# Designing a minibinder against a Flavobacterium lipocalin

The target is a lipocalin family protein from Flavobacterium sp.

Target sequence: MKKKIFYLLSFTFLLLQACSNSGSSDGSSSSSTSGSLVGKWESYQVGTFAPGTIITDSTPLMNQQFDCPTLKDYCQFGSQGSIKVVTYNTSCAEGGGIGTYTKIDNFINIYQNNVFQVTWEIISLTSTTLKIKYPSPATGTPDVIVVASLKKIQ

Starting binder: MSAEEYIRRIREAVERGDVERALEYVREMKREHGTLRVYRRAIRMLERMFRELRERGEGSEEQDRIISTILGALSMLHADMFFSIFDSAADDQ

Modelled complex:
Amino acid sequence: MKKKIFYLLSFTFLLLQACSNSGSSDGSSSSSTSGSLVGKWESYQVGTFAPGTIITDSTPLMNQQFDCPTLKDYCQFGSQGSIKVVTYNTSCAEGGGIGTYTKIDNFINIYQNNVFQVTWEIISLTSTTLKIKYPSPATGTPDVIVVASLKKIQ
Amino acid sequence: MSAEEYIRRIREAVERGDVERALEYVREMKREHGTLRVYRRAIRMLERMFRELRERGEGSEEQDRIISTILGALSMLHADMFFSIFDSAADDQ
């Protein structure tokens, strides 16, 4: 039984390979073409998974808890490539920062002062919902995959 | 209680597969020691445990409970780190 998890990942990888071979990758079968990234987005759910886990809309995620009881953290993508993050601490004091982003296909590359910070991969983007995945920010390694769901609030 | 003591108690709860206790300690640690430095230490410990279990390749109900507990604790910790991508984020004190 010592390779049970690896076998599941292998089967999943093979199925994904076959699906990507169909030519359905023309945006209509990929999940990223129905909405605009520009706007304000509040994170509301987060989950952590083994690499290669297939993430769908029914995949359970954990509800996010915010430090400030009255204000919620958000990010804002501008139409000309700016990104702003606003966080609130336990005293509801504002923090965060400003950077830039590029979007190439389903990948959002985020920079601060022209220094690369992270790539968020879009799993789905609609007019109201954004779901992304990214590697652990604490280690930068692919040991786990983090998934976040955001809802558009403007 | 110190951040190191919370991290030790989280590890012990995870090793028992005690999801409720592990998540309770994570919540308490976040309330009392909610800094990126503390979050990173807890995350590194949990990801190391996860990597070690994967490298052993054993499947059992106990191992599955431990893995599930690790992933639950990581989800709570990563929720606070999601918006900490810039130097001036409030949690990066």

All structures and binding outcomes here are computed predictions, not experimental measurements.

## The aromatic loop and helix 4

Do Arg40→Met, Phe83→Leu and Phe86→Tyr make this binder stickier to the target?

Result: No, it is predicted to be far less sticky, so the starting design remains the incumbent. There, binder Arg40 meets target Ala138, while loop residues Phe83 and Phe86 cover target strands around Val85. The mutant cannot be placed reliably, so contacts cannot identify the damaging replacement.

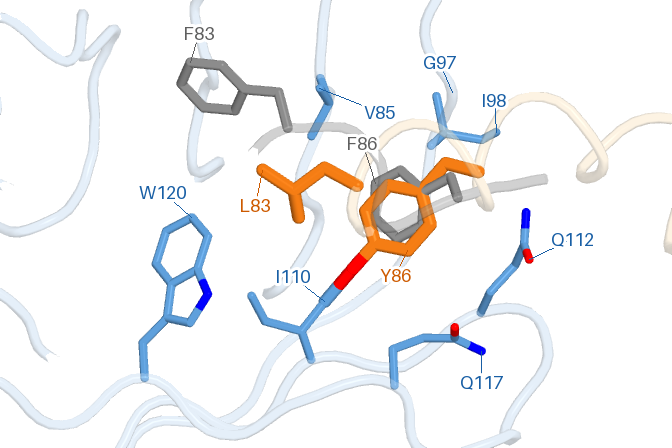
Phe86→Tyr and Phe83→Leu, with old side chains gray, new ones orange, and target residues including Val85, Ile110 and Trp120 blue. Dashes in these pictures mark polar contacts in a single prediction; some don't hold up in repeat predictions, and the text doesn't count them.

Is Glu47→Asn with Phe82→Ala and Phe86→Tyr a gain-of-affinity combination?

Result: No, predicted affinity falls sharply. In the incumbent, Glu47 hydrogen-bonds to target Ser136 and Thr139, and Phe82 nestles among target Trp120, Ile132, Tyr134 and Leu150. Alanine would plausibly leave that hydrophobic pocket empty, though no dependable structure emerges to show it.

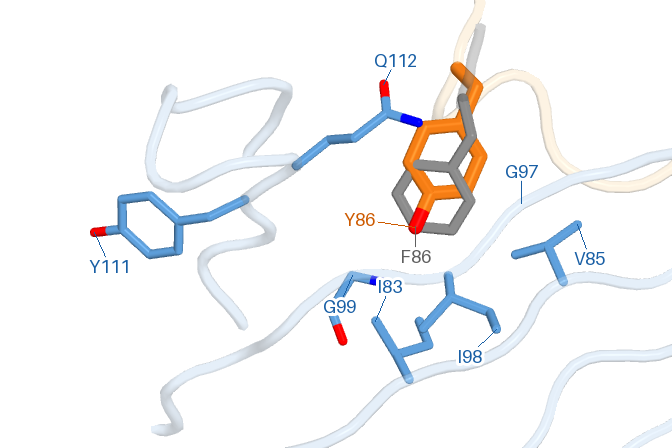
Phe86→Tyr beside target Ile83, Val85 and Gln112.

Suppose Arg44→Ile, Ser75→Gln and Phe83→Met are introduced. What happens to binding?

Result: It is predicted to weaken, and the incumbent stays. The binder shifts, and its Gln75 in helix 4 lacks serine's hydrogen bonds to target Thr48. Binder Met83 loses the ring's contacts with target Ser43 and Leu150. These losses apparently outweigh closer packing between binder Ile44 and target Ala138.

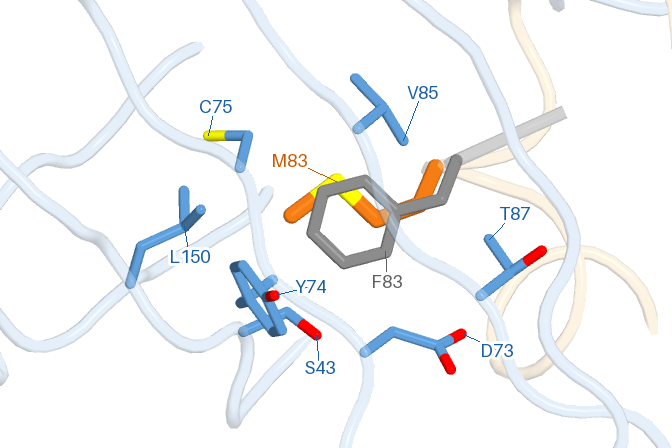
Phe83→Met among target Ser43, Tyr74, Val85 and Leu150.

Does the mutant with Leu71→Tyr, Leu74→Thr and Ala79→Thr outperform the incumbent?

Result: No, its modelled binding is far poorer. All three sites lie on helix 4, where the leucines rest against target Thr48 and the alanine against target Val46 and Gln64. Added polarity or altered shape may spoil that fit, but the mutant's placement is too uncertain to tell.

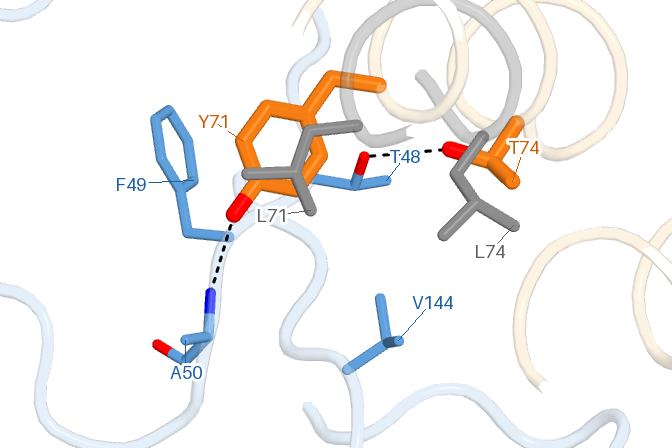
Leu71→Tyr and Leu74→Thr near target Thr48, Phe49 and Val144.

How does binding shift if the binder takes on Arg54→His, Ala79→Tyr and Phe82→Glu?

Result: It is expected to weaken. Binder Glu82 trades extensive hydrophobic packing for a hydrogen bond to target Ser43, probably a poor exchange given the cost of burying charge. The binder also moves, with His54 losing hold of target Pro51 and Tyr79 keeping target Gln64 but not Val46.

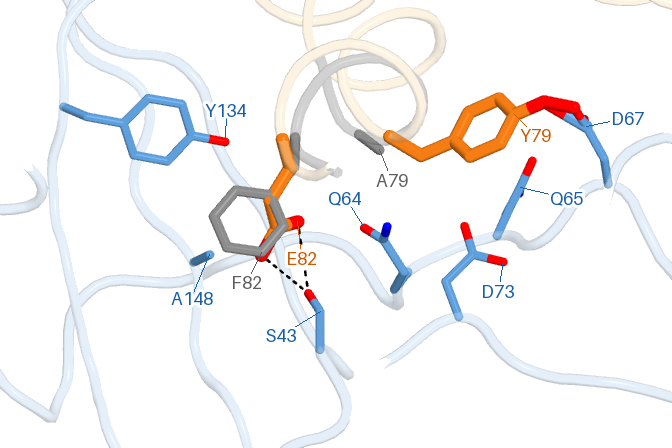
Phe82→Glu and Ala79→Tyr with target Ser43, Gln64 and Tyr134.

## Helix 3 and the end of helix 4

Is Arg27→Glu with Arg44→Gln, Arg51→Gln and Ala90→Ile an upgrade over the incumbent?

Result: No, it is a large downgrade in predicted binding. Binder Gln51 cannot keep arginine's salt bridge to target Asp143, and in the shifted complex helix 3 loses contacts with target Ala138 and Thr139. The other replaced residues make little or no contact, so the bridge is a likely cause, though not an isolated one.

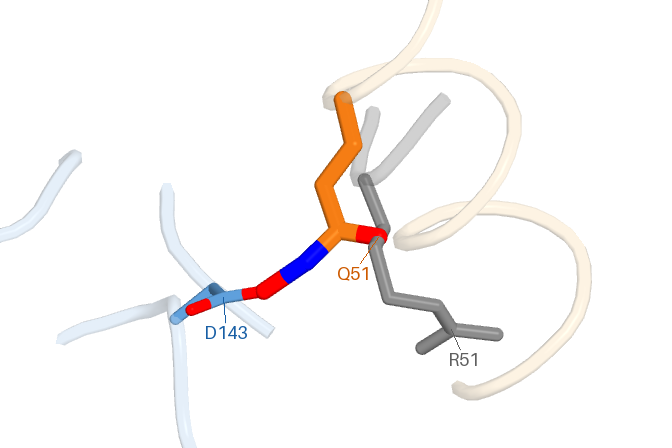
Arg51→Gln with target Asp143.

Do Met81→Ser, Phe83→His and Asp87→Ser make the binder stickier?

Result: No, it is computed to be less sticky. Binder Ser81 gives up packing against target Pro137, and binder Ser87 loses a backbone hydrogen bond to target Gln112. Binder His83 gains target Thr87 but loses Ser43, Tyr74, Cys75 and Leu150, suggesting that a smaller, polar ring fills this site poorly.

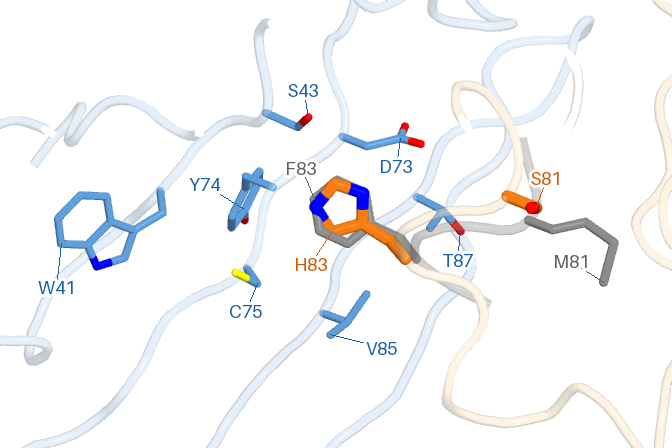
Phe83→His and Met81→Ser with target Asp73, Val85 and Thr87.

Is Thr35→Ser with Gly59→Asp and Ala79→Pro a gain-of-affinity combination?

Result: No, predicted affinity drops, leaving the starting design in place. Binder positions 35 and 59 hardly engage the target. Binder Pro79 keeps its backbone hydrogen bond to target Gln64 but loses its packing, while binder Phe82 slips from target Ile132 and Tyr134. Proline may distort helix 4 and displace the following loop.

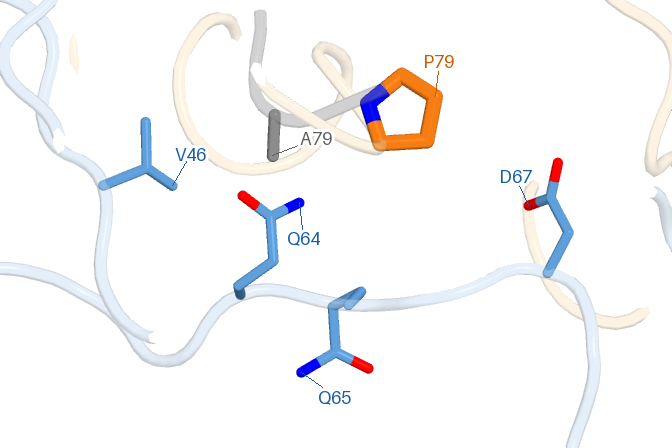
Ala79→Pro beside target Val46, Gln64 and Gln65.

## The helical face and its rim

Suppose Phe50→Tyr, Arg54→Glu, Leu71→Phe and Asp80→Tyr are introduced. What happens to binding?

Result: It is predicted to improve, and all four replacements enter the incumbent. Binder Phe71 retains target Thr48 and Phe49 and reaches Ala50 and Val144, where binder Tyr50 now contributes little. Binder Glu54 forms a salt bridge with target Lys4, and binder Tyr80 removes a negative charge near target Asp67. Broader packing and better-matched charges may both help.

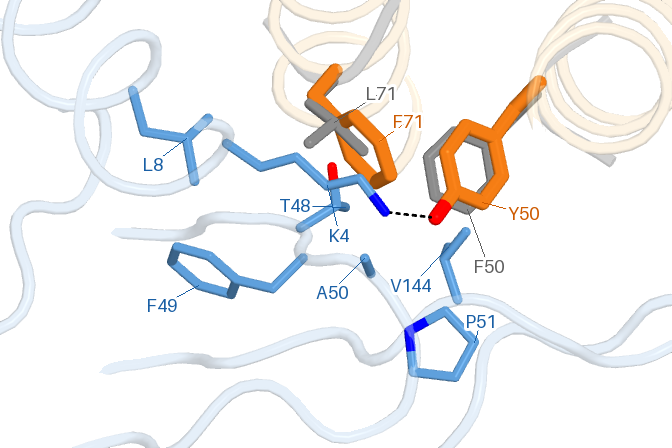
Leu71→Phe and Phe50→Tyr with target Thr48, Phe49, Ala50 and Val144.

Does the mutant with Tyr50→His, Phe71→Tyr and Leu74→Lys outperform this incumbent?

Result: No, it is predicted to bind much less well. The binder repositions, its Tyr71 leaving the target patch around Thr48 for Leu9 and its His50 making no lasting contact. Binder Lys74 exchanges packing for a salt bridge to target Asp143, which seemingly cannot repay the lost nonpolar contacts.

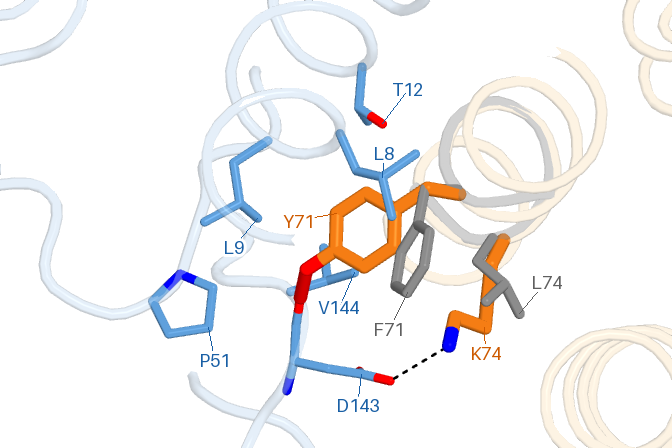
Phe71→Tyr and Leu74→Lys near target Leu9 and Asp143, with the old binder overlaid on the new pose.

How does binding shift with Arg27→Gln, Lys30→Ala and Glu47→Arg?

Result: It is expected to strengthen, and all three replacements are carried forward. On helix 3, binder Arg47 preserves a hydrogen bond to target Ser136 while ending glutamate's repulsion with target Asp143. That relief plausibly contributes to a gain that comes despite losing binder Lys30's salt bridge to target Asp67.

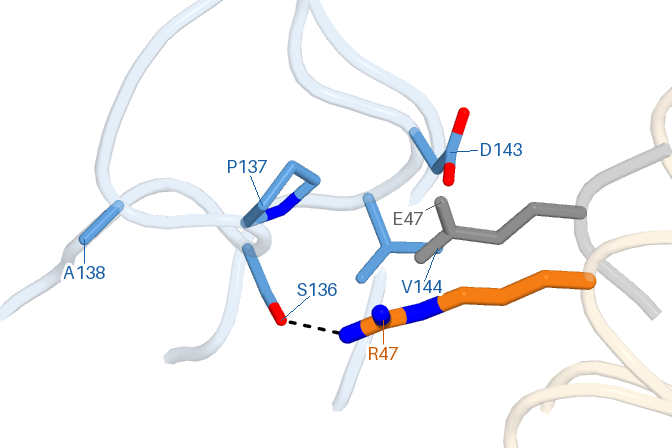
Glu47→Arg beside target Ser136, Asp143 and Val144.

Is Gln27→Ala with Tyr39→Glu and Ala89→Leu an upgrade?

Result: No, it is a downgrade in modelled binding. Binder Tyr39 packs against and hydrogen-bonds to target Asp67, whereas glutamate does neither in the shifted complex and may be repelled. Binder positions 27 and 89 have little or no contact before or after.

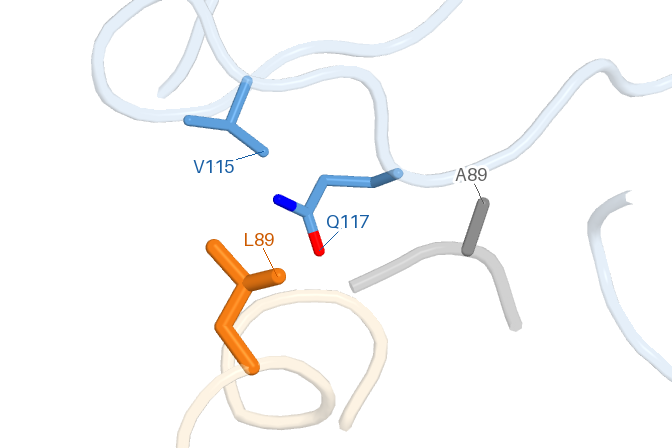
Ala89→Leu with target Val115 and Gln117, the old binder superimposed on the new pose.

## Helix 4 and the adjoining loop

Do Asp64→Glu, Ala79→Gln, Phe83→Lys and Ala89→Pro make the binder stickier?

Result: No, it is predicted to be far less sticky. Binder Lys83 abandons the ring's pocket for a salt bridge with target Asp67, and binder Gln79 loses target Val46. Helix 4 also sheds packing against target Gly47, Thr48 and Ala50 as the binder moves. New polar contacts again appear insufficient to replace packing.

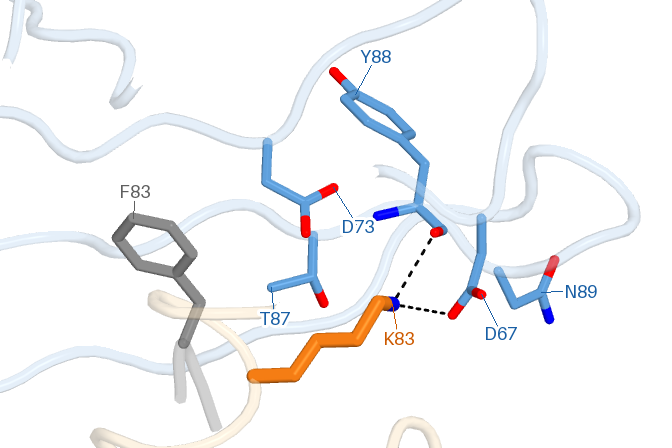
Phe83→Lys near target Asp67, Thr87 and Tyr88, with the old binder overlaid on the new pose.

Is Gln63→Gly with Tyr80→Leu and Phe83→Tyr a gain-of-affinity combination?

Result: Yes, predicted affinity improves, and this mutant becomes the incumbent. Binder Tyr83 keeps much of phenylalanine's packing and adds hydrogen bonds to the target backbone at Ser43 and Asp73. It is the likeliest contributor, since binder Gly63 makes no stable contact and binder Leu80 loses a hydrogen bond to target Gln65. However, helix 3 also gains contacts with target Ala138 and Thr139, and no replacement is tested alone.

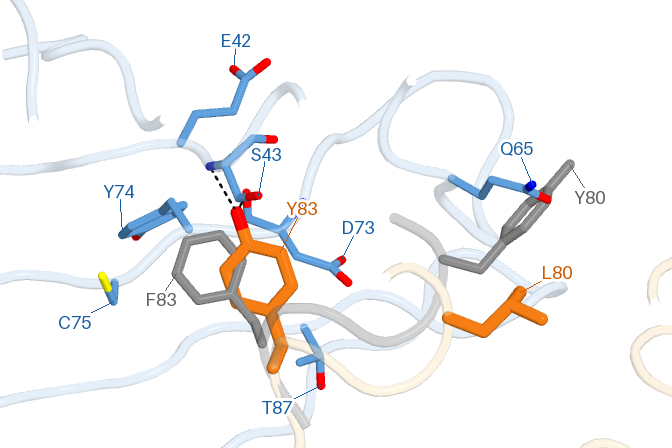
Phe83→Tyr and Tyr80→Leu with target Ser43, Gln65 and Asp73.

Suppose Glu20→Asn, Glu54→Ala and Ser75→Leu are introduced. What happens to binding?

Result: It is predicted to weaken greatly, so the incumbent stays. Binder Glu20 and Glu54 contribute little contact, but binder Ser75 fits against target Gly47 and Met62 and hydrogen-bonds to target Thr48. Leucine is bulkier and lacks the hydroxyl, a plausible explanation, although the mutant yields no trustworthy arrangement.

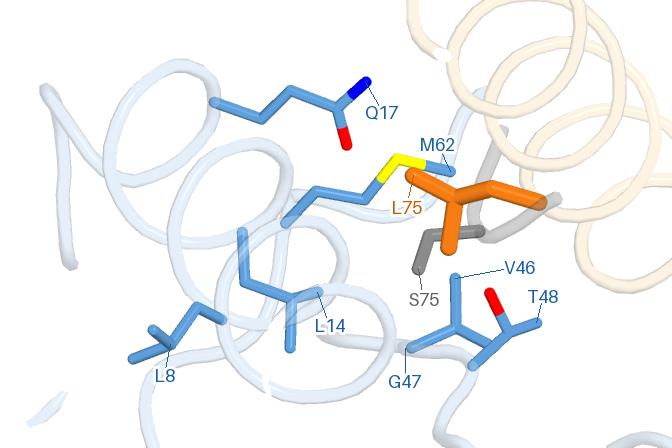
Ser75→Leu near target Gly47, Thr48 and Met62.

## The whole interface

The best design is predicted to bind far better than the start. It carries Arg27→Gln, Lys30→Ala, Glu47→Arg, Phe50→Tyr, Arg54→Glu, Gln63→Gly, Leu71→Phe, Asp80→Leu and Phe83→Tyr.

Final binder: MSAEEYIRRIREAVERGDVERALEYVQEMAREHGTLRVYRRAIRMLRRMYRELEERGEGSEEGDRIISTIFGALSMLHALMFYSIFDSAADDQ

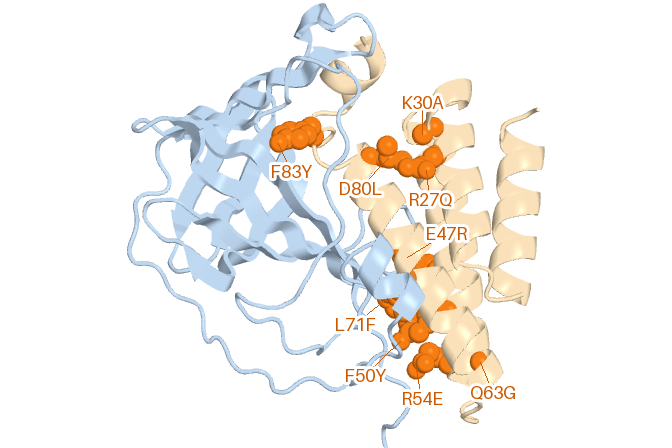
The final complex, with the target pale blue, the binder pale orange and side chains that differ from the start as orange spheres.

Because replacements come in groups, each position's preference is an inference. The predictions favor an aromatic binder loop against the target's strands: Phe82 in the hydrophobic pocket, Tyr83 combining packing with hydrogen bonds, and Ile85 and Phe86 retained alongside. On binder helix 4, they favor nonpolar Phe71, Leu74 and Met81, small Ser75 and Ala79, and the unchanged, hydrogen-bonding His78. On binder helix 3, they favor keeping Tyr39 and placing arginines at 47 and 51, both of which pair with target Asp143 in the final model.

The predictions disfavor mutants with charged or smaller side chains at binder positions 82 and 83, bulk at 75 or 79, proline at 79, tyrosine at 71 or 86, or polar residues at 74. They also argue against acidic side chains facing target Asp67 or Asp143.